# Reading a minibinder interface on a DUF4303 protein

The target is a DUF4303 domain-containing protein from Actinomycetes, and the sequence shown may be just one domain of it. Its binding site spans helices, strands and loops, mixing nonpolar and aromatic side chains with many acidic ones.

Target sequence: MQPTESELADAVHRAARAALLDLFRVHPDHRFYYCTLVTSGEGYGPALSAWSAEALAAESERQGCAPLDLKWSYADSPFCCYGEAHLEPVRPLFEARGDLFDLPDDAADAEFELRPRAMETAVARLDAEGVFGTGADRHRVVATVEVPSEDGNDERTLRLNPPEAPTDWAVETGADVVRPAPTDAPSLF

Starting binder, a helical minibinder of 67 residues: GRYFSPKAAHSLDLKFFYLFLAHKFGKTPEEIKAEFAAWLEERGLDVDDPDDVTPEVKKEFAEYLAQ

All structures and outcomes here are computed: they come from prediction, not from an assay. Each candidate applies swaps to the parent, the best design so far, and is compared with it. Swaps always name binder residues.

## Helix 1, helix 3 and the N-terminal loop

What does D13E + A62Y do, lengthening a side chain on helix 1 and another on helix 3?

Result: The candidate is expected to be a stronger binder and becomes the parent. E13 hydrogen-bonds to the backbone of target G41, though it still lies near the like charge of target E42. Y62 keeps alanine's contact with target F101 and adds packing and a hydrogen bond with target D102, while binder K24 loses its salt bridge to that aspartate. Either swap could account for the gain.

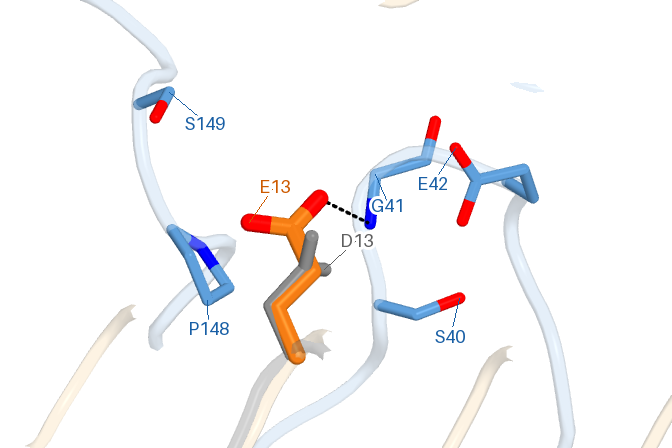
D13E near target G41 and E42, with the old side chain gray, the new one orange and target residues blue. Dashes in these pictures mark polar contacts in a single prediction; the text counts only contacts that most of the models share.

How does F17W + K59D + Y62F fare, changing helices 1 and 3 together?

Result: The predicted effect is negative. All three original residues rest against target F101, and none of their replacements holds a steady contact. The binder shifts, gaining contacts through its N-terminal loop while loosening some along helix 1. Disturbing the cluster around target F101 is a plausible cause.

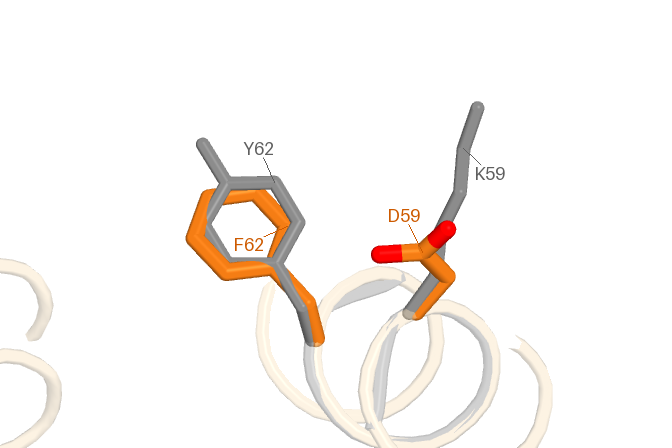
Y62F and K59D, with the old binder laid over the new pose and no target residue near enough to draw.

What follows from S5A + K15Y + K24D, in the N-terminal loop and helix 1?

Result: A much weaker binder is expected, and the complex cannot be placed reliably. In the parent, S5 only grazes the target, but K15 and K24 form salt bridges with target E84 and D99. Removing both positive charges and adding a negative one probably suits this acidic surface poorly.

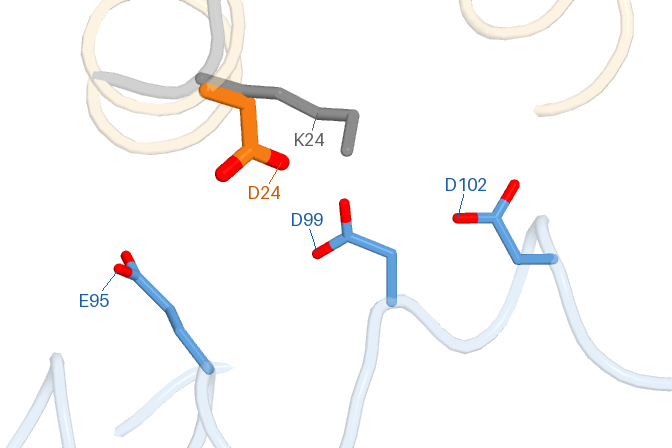
K24D beside target E95, D99 and D102.

What happens with L12A + Y62K, on helices 1 and 3?

Result: The predicted effect is strongly negative, again with no trustworthy arrangement of the complex. The parent's L12 nestles against target Y74 and C80, which alanine may be too short to reach. Lysine also lacks the ring that Y62 lays against target F101. Either loss could matter.

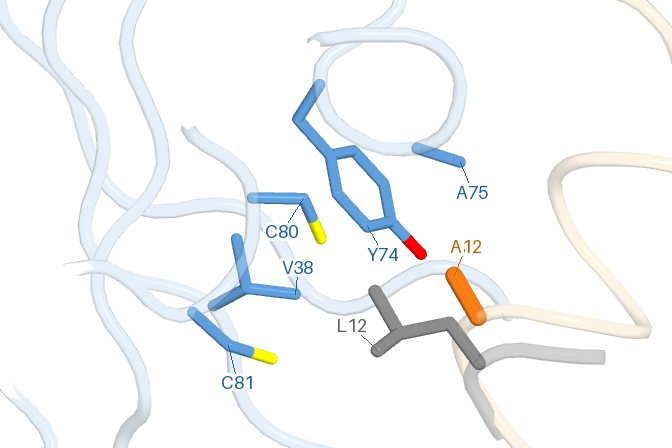
L12A among target V38, Y74, C80 and C81.

How does Y3N + F16Y + Y62L compare, altering three aromatic positions?

Result: This candidate is expected to bind more weakly. N3 gives up tyrosine's contacts with target W72, T173 and E146. Y16 finds a hydrogen bond to target E84 but leaves target V38, T39 and S40. L62 still touches target F101 but cannot hydrogen-bond to target D102. The losses appear to outweigh the gains.

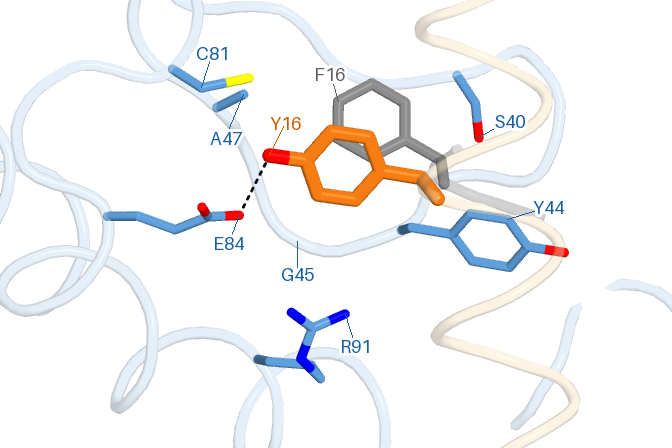
F16Y near target Y44, A47 and E84.

What about R2G + Y62L, in the N-terminal loop and helix 3?

Result: The prediction is a weaker binder. Glycine removes R2's salt bridges with target E146 and D154, and L62 again keeps only target F101. Binder F17 and K58 also lose touch with that phenylalanine, as in the previous candidate, suggesting that Y62 helps seat its neighbors.

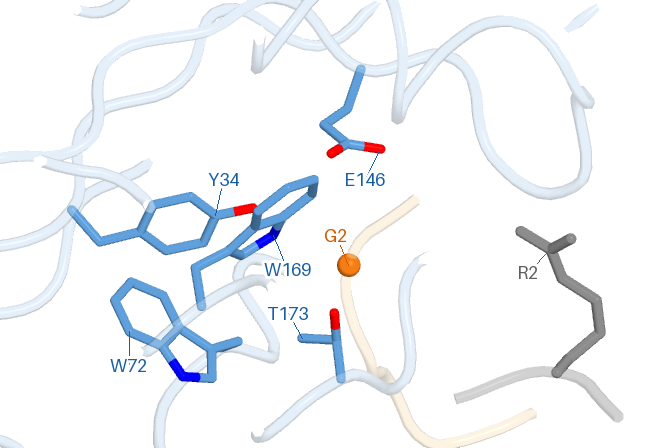
R2G near target W72, E146 and T173, with the old binder laid over the new pose.

## Along helix 1

What does F16M + H23R do, two turns apart on helix 1?

Result: A much stronger binder is expected, and both swaps pass into the new parent. H23 offered a hydrogen bond to target E95, whereas the longer, charged R23 forms salt bridges with target E88 and E95 and lies against target P92. Flexible M16 contacts target T39 and Y44, giving up target V38, S40 and A47. Better charge pairing is an appealing explanation, but the swaps are not separated.

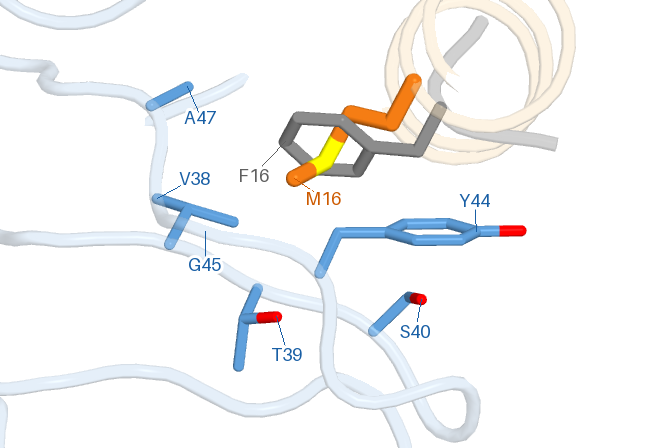
F16M near target V38, T39, Y44 and A47.

How does the conservative pair K15R + F20Y fare?

Result: Its predicted effect is negative. R15 touches target C81 as lysine did. Y20 retains phenylalanine's contacts with target Y44, E95, D99 and F101 and adds a hydrogen bond to that aspartate. The contacts do not explain the decline.

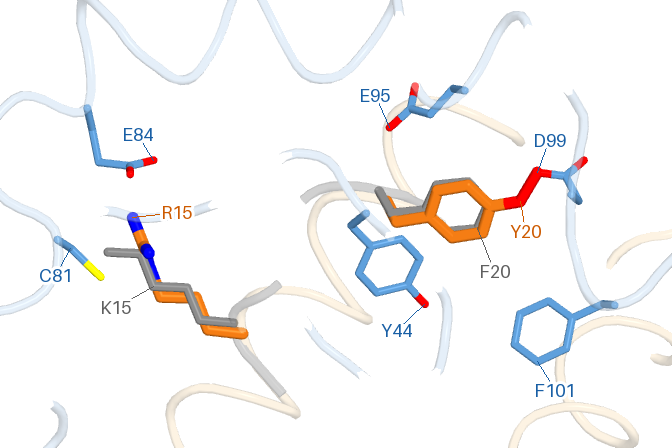
F20Y and K15R near target Y44, C81, D99 and F101.

What comes of M16F + D49N, on helix 1 and a binder loop?

Result: The candidate is expected to be a weaker binder. Position 49 has no lasting target contact in either form. F16 regains target V38 and A47, but binder R23 loses target E88 and P92. The rigid ring may stop the helix from settling as well, although an indirect effect of D49N remains possible.

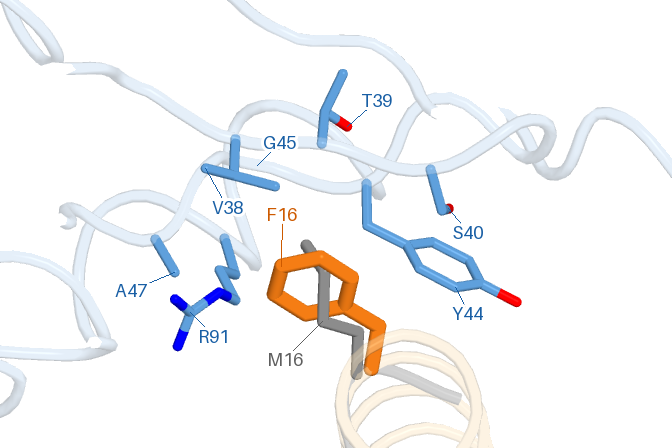
M16F among target V38, T39, Y44 and A47.

What is the effect of L12M + R23Y, both on helix 1?

Result: Predicted binding is much weaker. M12 trades target V38 for C81 while staying against target Y74 and C80. Y23 lies along target R91, P92 and E95, but being neutral, it cannot replace the salt bridges to target E88 and E95. That lost charge is a likely contributor.

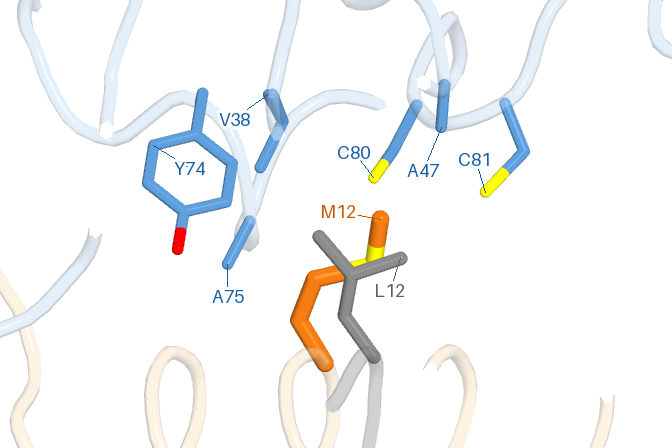
L12M near target V38, Y74, C80 and C81.

How does A8E + L19N compare, making helix 1 more polar?

Result: The predicted effect is large and negative. E8 keeps alanine's contacts with target A75 and D76 but brings a negative charge next to that aspartate. N19 loses leucine's faint contact with target E84 and R91. Binder L12, K15 and F20 each lose some packing, so repulsion may be nudging the helix away.

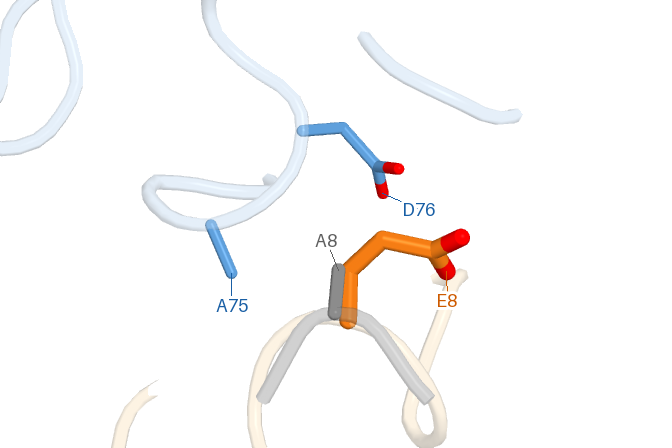
A8E beside target A75 and D76.

## The N-terminal loop and nearby turns of helix 1

What happens with F4W + A8G + M16I, spanning the loop and helix?

Result: This is expected to be a much weaker binder. W4 keeps phenylalanine's contact with target S73, and I16 adds target V38 to methionine's partners. G8, however, only brushes target A75 and D76. Glycine and β-branched isoleucine also favor helices less than the residues they replace, which may contribute.

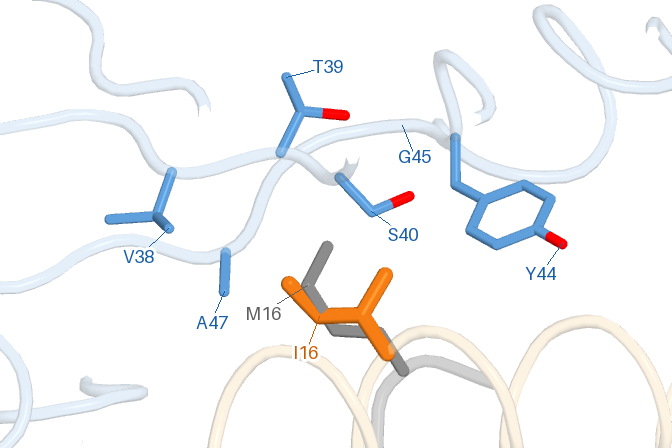
M16I near target V38, T39 and Y44.

What does A8Y + K15L do, on the same face of helix 1?

Result: A large drop in binding is predicted. Y8 still meets target A75 and D76, but L15 loses lysine's contact with target C81. Binder L12 slips from target C80, and R23 from target E88 and P92. The bulky tyrosine may prop the helix out of position, though K15L could share the blame.

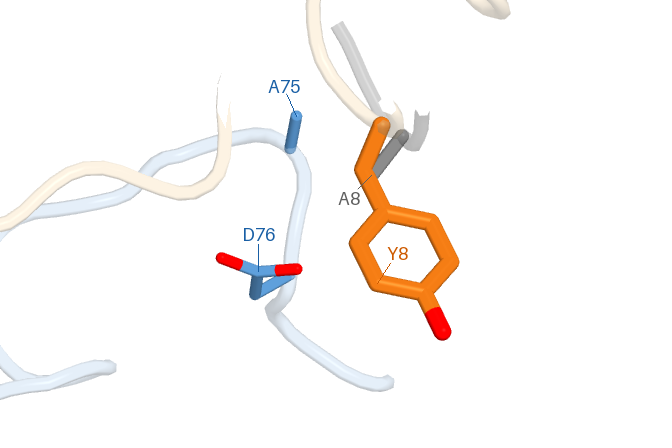
A8Y beside target A75 and D76.

What follows from G1S + R2F, at the binder's tip?

Result: The predicted effect is neutral, and the parent stays. S1 makes fleeting contact with target E146 and D154. F2 loses arginine's salt bridge to target E146 and only skims target T173. That bridge seems dispensable here, unless the serine compensates.

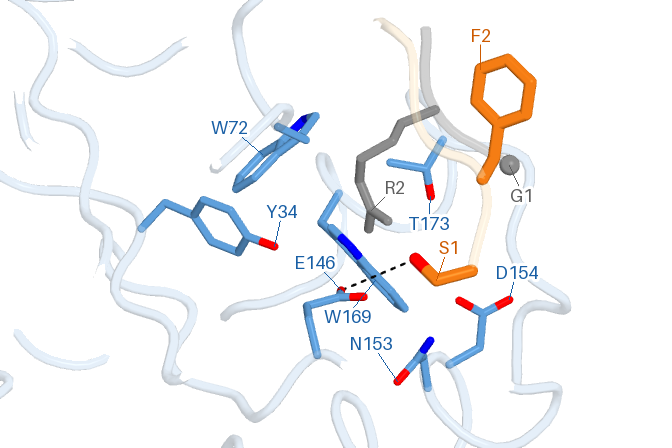
R2F and G1S near target E146, D154 and T173.

How does F4Q + L12F + P55A fare, across the loop and helices 1 and 3?

Result: A stronger binder is expected, and all three swaps are kept. Q4 extends its contact from target S73 to Y74 and A75. F12 retains leucine's contacts with target V38, Y74 and C80 and adds target A47 and C81, plausibly filling this nonpolar patch better. Position 55 stays clear of the target, though replacing proline could affect helix 3. No swap can be credited alone.

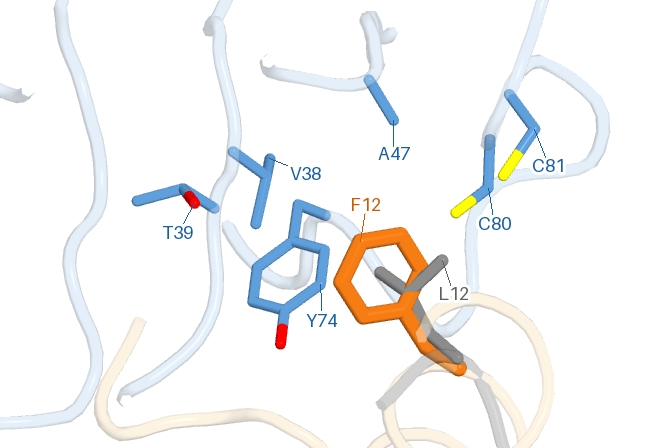
L12F among target V38, A47, Y74, C80 and C81.

## What the target wants from a binder

That candidate is the best overall. It carries F4Q, L12F, D13E, F16M, H23R, P55A and A62Y, has a confidently modelled interface, and is expected to bind much more strongly than the start.

Final binder: GRYQSPKAAHSFELKMFYLFLARKFGKTPEEIKAEFAAWLEERGLDVDDPDDVTAEVKKEFYEYLAQ

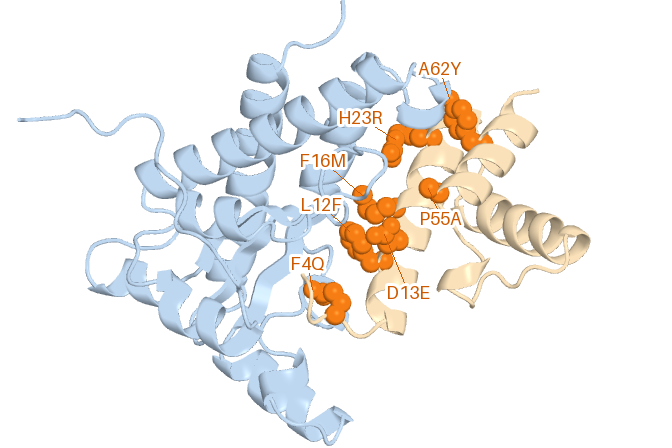
The whole final complex, with the target pale blue, the binder pale orange and side chains that differ from the start as orange spheres.

The predictions favor a largely nonpolar face on helix 1: small A8 against target A75 and D76, aromatic F12 in the patch around target Y74 and C80, and flexible M16 beside target Y44. Binder F17, F20 and Y62 gather around target F101, supported by K58 and K59, with the tyrosine also hydrogen-bonding to target D99 and D102.

At the acidic rim they favor positive side chains, with binder R23 paired to target E95, K24 to target D99 and K58 to target E42. Binder K15 stays beside target C81. In the N-terminal loop, Y3 contacts target T173 and Q4 lies along target S73 to A75, while position 2 appears more tolerant.

The predictions disfavor glycine, bulk or negative charge at binder position 8, shrinking position 12, removing positive charge at 15, 23 or 24, and replacing Y62. Because every swap comes with others, these preferences are inferences from combinations.